Scientist: What surface does this minibinder cover on its target, a DUF721 domain-containing protein from Acididesulfobacter?

Colleague: A mostly helical face, with leucines and isoleucines bordered by polar and charged side chains. All structures and binding effects here are computed, not measured.

Scientist: The target sequence is MKTAYPKNLQENLSKNLPTNLKDILSDILKNKLKISDYDTLLLTTNWIDICGKDLGGKTKPKYIRGKTLTVFTDSPVLSFELNFLKDEFIQKINDYLTKLNENHREADNITDIKFKNVDY

The starting binder is SLRKQQLVEVLAKIIPKMKELGDYKKKGQYYKVVKVGKEIVPLLEEFAKLDRGYARQLAGAVYEEMMEAALKAGDKALKEEMKRKKKEFFAKH

Computed backbone of the complex, before any changes:
Amino acid sequence: MKTAYPKNLQENLSKNLPTNLKDILSDILKNKLKISDYDTLLLTTNWIDICGKDLGGKTKPKYIRGKTLTVFTDSPVLSFELNFLKDEFIQKINDYLTKLNENHREADNITDIKFKNVDY
Amino acid sequence: SLRKQQLVEVLAKIIPKMKELGDYKKKGQYYKVVKVGKEIVPLLEEFAKLDRGYARQLAGAVYEEMMEAALKAGDKALKEEMKRKKKEFFAKH
């Protein structure tokens, strides 16, 4: 039985890679990651497109646990602003995941975001 | 689960740089291929702590790309340096 592996996910993550690197990455995706981990990779690698240069430079998506995305921020003020706009941001993220991962279903949508201020 | 999360985090750093490497290769900017390849190597050392086998496969491919780029730039010394560093990576990891 062949493992479900979304073809558009491979293209979104591996576009323009030299062939040998692309093949190795494909094996890693198939053998080491679950389908839900693909969403985290898509968010991380497309974060600037999702939230813009300003927010993308000051925030970092880390992981999805359950239906909650954890996002690191470098500013408590930014965390407050993003919490105020949380529902709009959640909808934008889910729209991007649906577009970028053909196996992303409504049941896989995130329903909450947790903003964590990172110590450095 | 924590190990998987760390693997995803390292891959998220590696993939954009691999795309840059591919873009420079396409443009024939061979010294930039080597520059970006050198930036990927420390990330592969992190990856090796999580999955040694795939880290070695990725490192081998990245070093081959850097050696090929050095050769295309006509820089035999750089090619031999990358070959030596490839052997060092495999000896350490």

If we make M18A+K32E, do we lose affinity?

Colleague: No, predicted affinity is about the same. Binder Met18 rests against target Leu17 and Leu21, which alanine only grazes, and binder position 32 has no lasting contact either way. The methionine seems dispensable, but the start remains our working design.

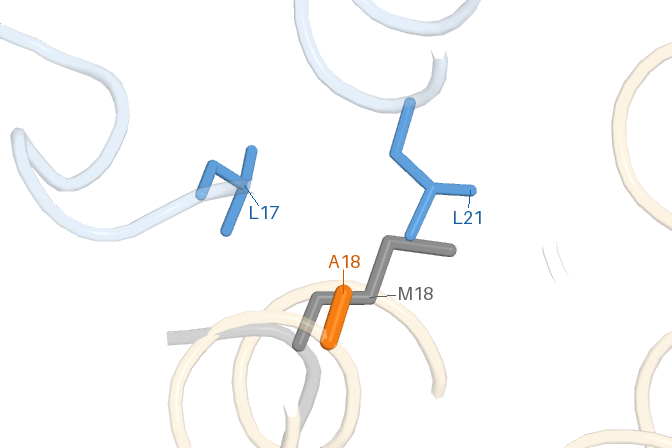
M18A beside target Leu17 and Leu21, with the old side chain gray, the new one orange and target residues blue. Throughout, dashed lines are the polar contacts of just the one model drawn; some don't hold up in repeat predictions, and the text doesn't count them.

Scientist: Does G22V+F47N+D51E+E65V disrupt association with the target?

Colleague: Yes, severely in the prediction, and no reliable pose emerges. In the working design, Phe47 meets target Ile28, Asp51 pairs with target Lys32, and Glu65 lies against target Pro18. Valine might crowd the spot where binder Gly22 skims the target, but we can't isolate a cause.

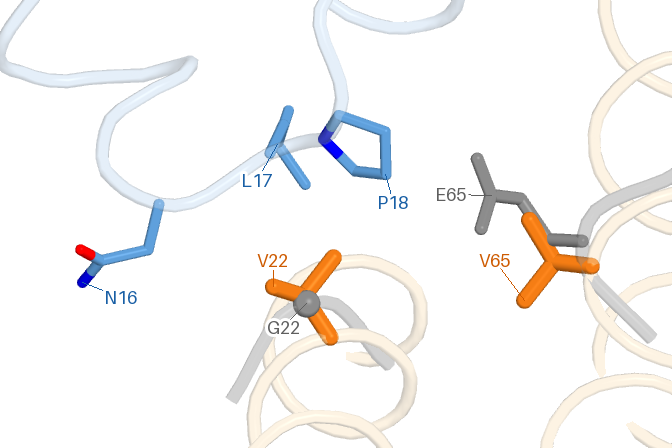
G22V and E65V near target Asn16, Leu17 and Pro18.

Scientist: Would L7I+Y54L+Q57D+A61S bind better or worse than the working design?

Colleague: Worse, by prediction. Binder Tyr54 lies across target Asp27, Ile28 and Lys32 and hydrogen-bonds to Asn31. Leucine keeps only Ile28 and Lys32, while binder Ser61 loses target Asn20. Giving up tyrosine's reach and hydroxyl plausibly contributes.

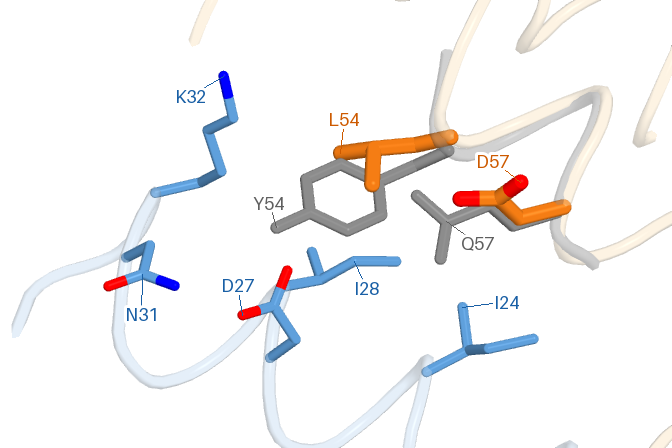
Y54L and Q57D with target Ile24, Asp27, Ile28, Asn31 and Lys32.

Scientist: Is K19L+E65K harmful or helpful?

Colleague: Helpful, the model suggests, and this becomes the working design. Binder Lys19 touches target Leu13 and hydrogen-bonds to the Asn12 backbone. Leucine trades that bond for packing against Asn12, Leu13 and Leu17, which may suit this greasy patch. Binder position 65 still meets target Pro18, though its charge reversal could also matter.

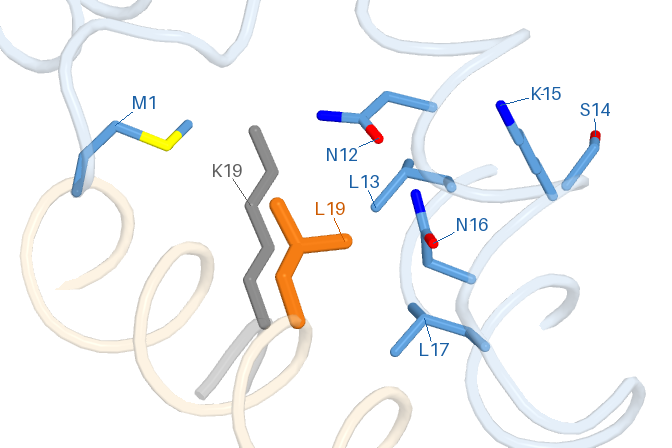
K19L beside target Asn12, Leu13 and Leu17.

Scientist: Would L11K+I15L be preferred for engaging the target?

Colleague: No, the working design is expected to bind far better, and this candidate has no trustworthy pose. Binder Leu11 normally sits against target Ile28 and Leu33, and binder Ile15 against target Leu9 and Leu41. Burying a charge there is probably costly, though the reshaped side chain at 15 may share the blame.

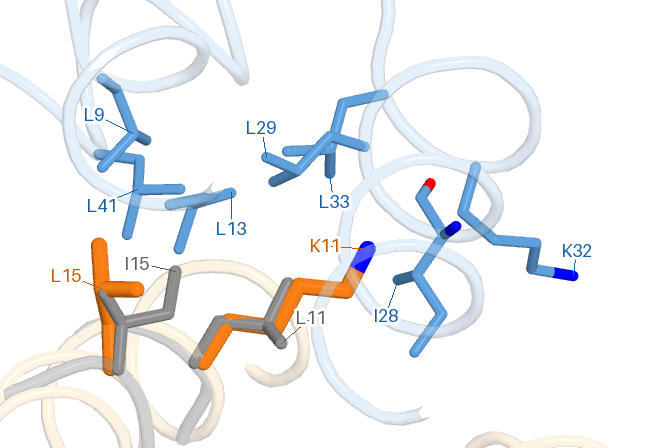
I15L and L11K laid onto the earlier design's pose, near target Leu9, Ile28, Leu33 and Leu41.

Scientist: Would you expect E9M+L21G to loosen the binder's hold?

Colleague: Yes, the modelled hold loosens greatly. Methionine cannot replace binder Glu9's salt bridge to target Lys62. Binder Leu21 has little target contact, but glycine could destabilize its helix, and binder Ile15 also loses target Leu9 and Leu41.

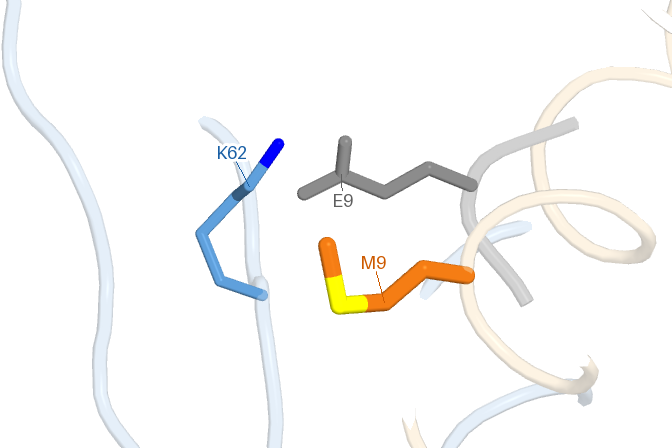
E9M next to target Lys62.

Scientist: If we make Q5D+Y24F+F47M+K65Q, do we lose affinity?

Colleague: No, we gain predicted affinity, so all four mutations carry forward. Binder Asp5 keeps glutamine's contact with target Tyr63 and adds a salt bridge to Arg65, despite the like charge of nearby Asp37. Binder Gln65 adds a hydrogen bond to target Asn20. These gains may outweigh Met47's slighter contact with target Ile28, while binder position 24 stays off the interface.

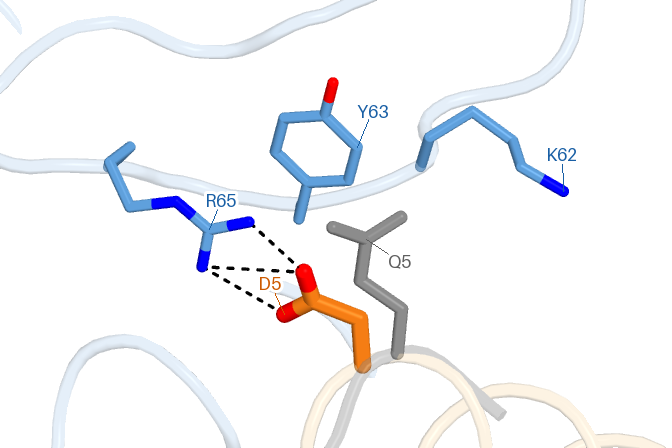
Q5D with target Lys62, Tyr63 and Arg65.

Scientist: Does K4M+M18A disrupt association?

Colleague: No, predicted association improves, giving a new working design. Binder Lys4 has a salt bridge to target Asp37 and a hydrogen bond to the Lys32 backbone. Methionine gives these up and nestles against Lys32 and Leu33, while Ala18 sheds most of its predecessor's packing. Since M18A appeared in a neutral pair earlier, I suspect Met4 helps, though neither mutation is isolated.

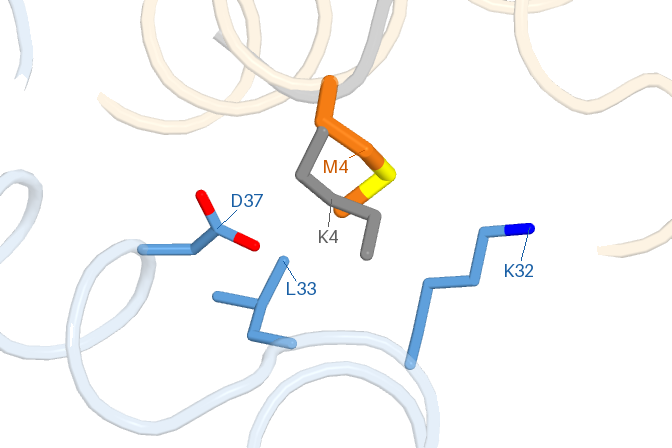
K4M beside target Lys32, Leu33 and Asp37.

Scientist: Would A18F+L58Y bind better or worse?

Colleague: Far worse, according to the model. Binder Leu58 fits against target Ile24, Leu25 and Ile28. Tyrosine adds Leu21 and a hydrogen bond to the Leu25 backbone, and binder Phe18 gains packing too. Yet binder Met4 and Leu11 both lose target Leu33, so the rings may wedge the partners out of alignment.

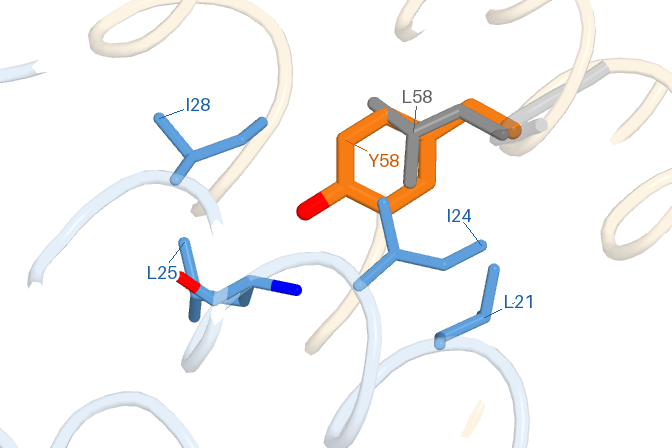
L58Y among target Leu21, Ile24, Leu25 and Ile28.

Scientist: Is D5N+Y54M harmful or helpful?

Colleague: Harmful, apparently, in the prediction. Binder Asn5 keeps target Tyr63 but loses the Arg65 salt bridge. Binder Met54 keeps target Ile28 and Lys32 but drops tyrosine's packing and hydrogen bond with Asp27. Either loss could be responsible.

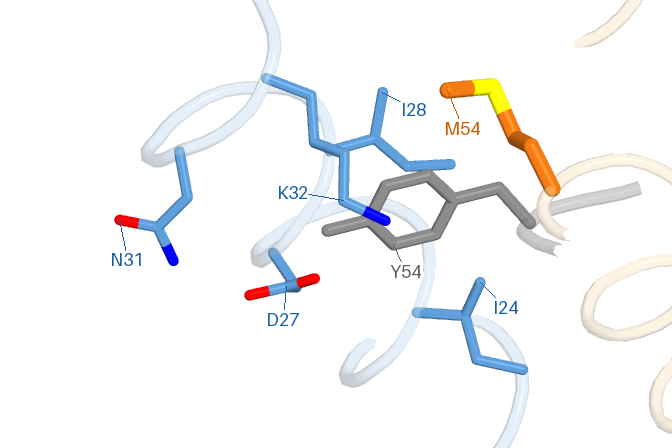
Y54M near target Asp27, Ile28 and Lys32.

Scientist: Would D5Q+A61T+V62W+E64S be preferred?

Colleague: No, the working design is predicted to bind better. The bridge to target Arg65 goes again, as does binder Gln65's hydrogen bond to target Asn20, which Ser64 doesn't reach. Binder Thr61 keeps alanine's partners and Trp62 gains packing on target Leu21, but that seemingly doesn't compensate.

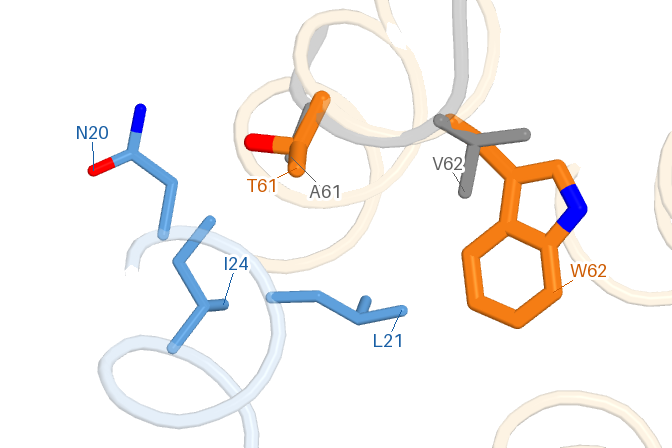
A61T and V62W with target Asn20, Leu21 and Ile24.

Scientist: Would you expect L19T+L58F to loosen the hold?

Colleague: Yes, the computed hold is much looser. Binder Leu19 sits against target Asn12 and Leu17, whereas threonine only brushes that patch. Phe58 reaches target Leu21, and binder Leu11 again loses target Leu33. Both candidates with a ring at 58 fare badly, which suggests crowding, although each carries another mutation.

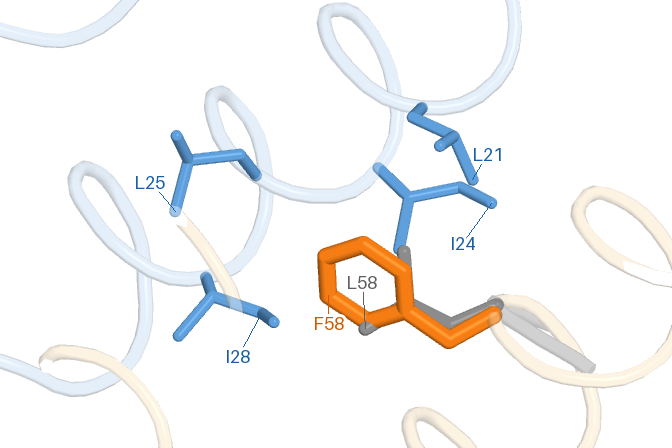
L58F among target Leu21, Ile24, Leu25 and Ile28.

Scientist: If we make M4S+K79Y, do we lose affinity?

Colleague: Yes, predicted affinity falls. Binder Ser4 hydrogen-bonds to target Asp37 but abandons methionine's packing on Lys32 and Leu33. Binder position 79 makes no lasting contact before or after, so that lost packing is the likelier cause.

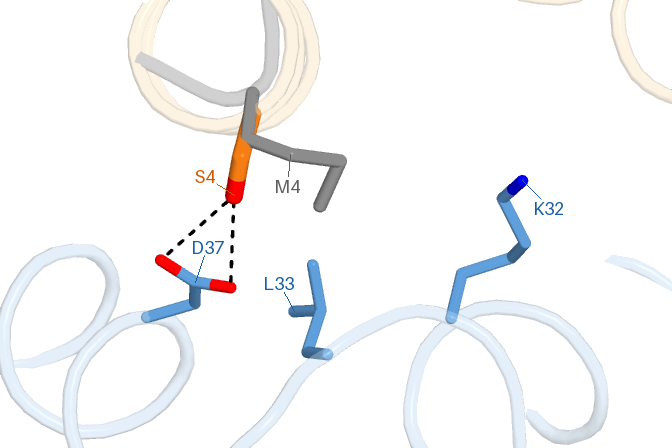
M4S near target Lys32, Leu33 and Asp37.

Scientist: Does M4G+Q57M disrupt association?

Colleague: Yes, modelled association weakens. Binder Met57 meets target Ile24 just as glutamine does. Gly4 leaves target Lys32 and Leu33, and binder Leu7 loses Lys32 too. This again suggests that position 4 benefits from a long nonpolar side chain.

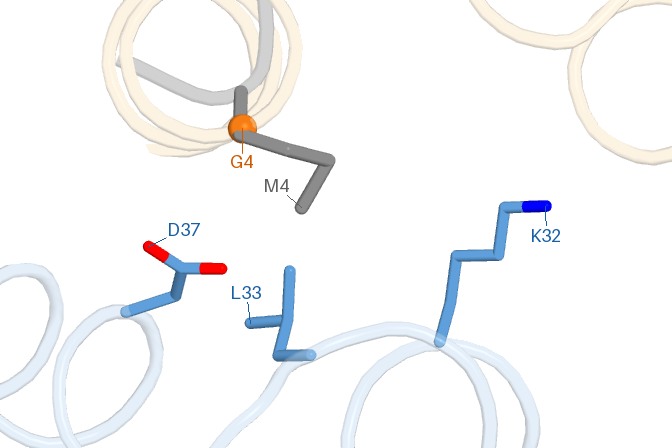
M4G near target Lys32, Leu33 and Asp37.

Scientist: Would Q57E+A61K bind better or worse?

Colleague: Worse, the prediction says. Binder Glu57 still touches target Ile24, now with a charge. Binder Ala61 tucks against target Asn20 and Leu21, but lysine keeps only Asn20. Charges may be unwelcome along this hydrophobic edge.

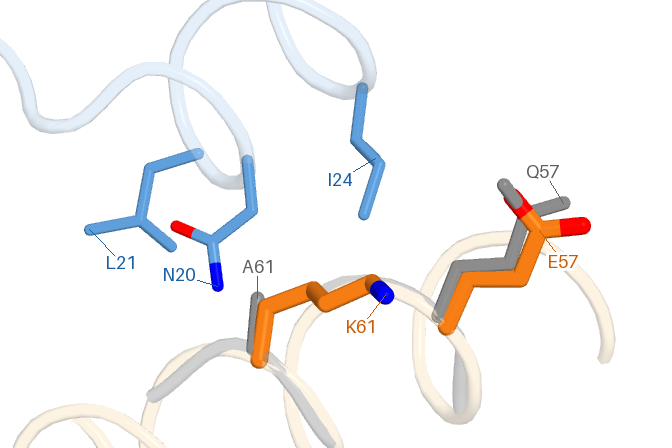
A61K and Q57E beside target Asn20, Leu21 and Ile24.

Scientist: Is D5N+L19M+L21I+K26L harmful or helpful?

Colleague: Harmful, as modelled. Binder Asn5 forfeits the bridge to target Arg65, and Leu26 cannot make lysine's hydrogen bonds to target Asn16 and the Lys15 backbone. Binder Met19 swaps target Leu17 for Leu13, while Ile21 changes little. The polar losses seem the likeliest explanation.

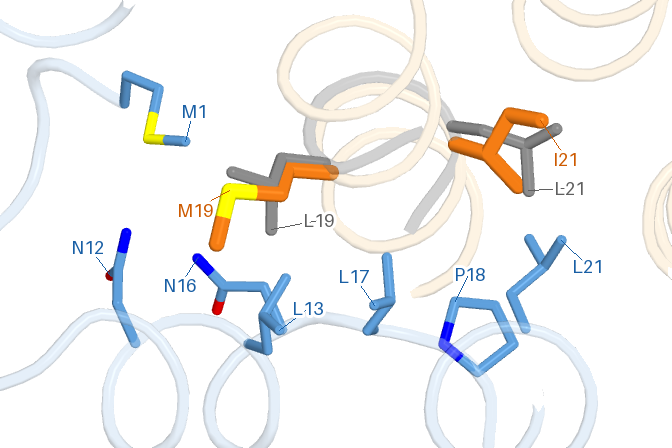
L19M and L21I near target Asn12, Leu13, Leu17, Pro18 and Leu21.

Scientist: Which design comes out best overall?

Colleague: The one carrying K4M+Q5D+M18A+K19L+Y24F+F47M+E65Q, predicted to bind far better than the start, with a confidently modelled interface. Its sequence is SLRMDQLVEVLAKIIPKALELGDFKKKGQYYKVVKVGKEIVPLLEEMAKLDRGYARQLAGAVYEQMMEAALKAGDKALKEEMKRKKKEFFAKH

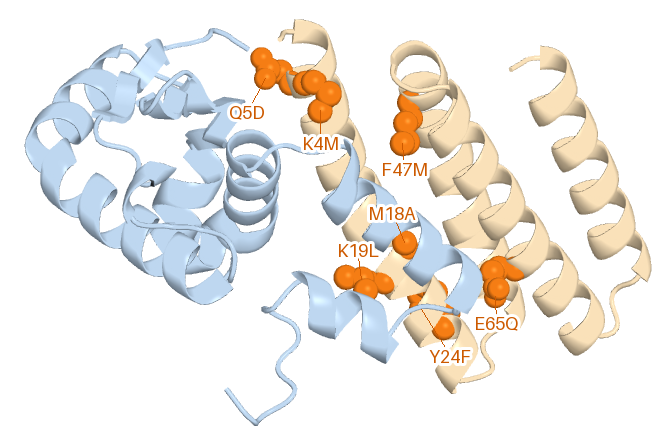
The final complex, with the target pale blue, the binder pale orange and side chains that differ from the start as orange spheres.

Scientist: So what does this target want from a binder?

Colleague: The predictions favor a nonpolar center on the binder's first and third helices: Leu11, Ile15 and Leu58 against target Leu25, Ile28, Leu33 and Leu41, with Met4 and Leu19 extending the packing and small Ala61 against target Leu21. Around it, they favor binder Asp5, Glu9 and Asp51 facing target Arg65, Lys62 and Lys32, respectively. Binder Lys26, Tyr54 and Gln65 supply hydrogen bonds to target Asn16, Asp27 and Asn20.

Because the mutations come in groups, single-position lessons remain inferences. Still, the predictions argue against rings at binder position 58, charges at 11, 57 or 61, tiny side chains at 4, glycine at 21, and removing the acids at 5 and 9 or the tyrosine at 54. They favor a close fit with matched charges at the rim over extra bulk.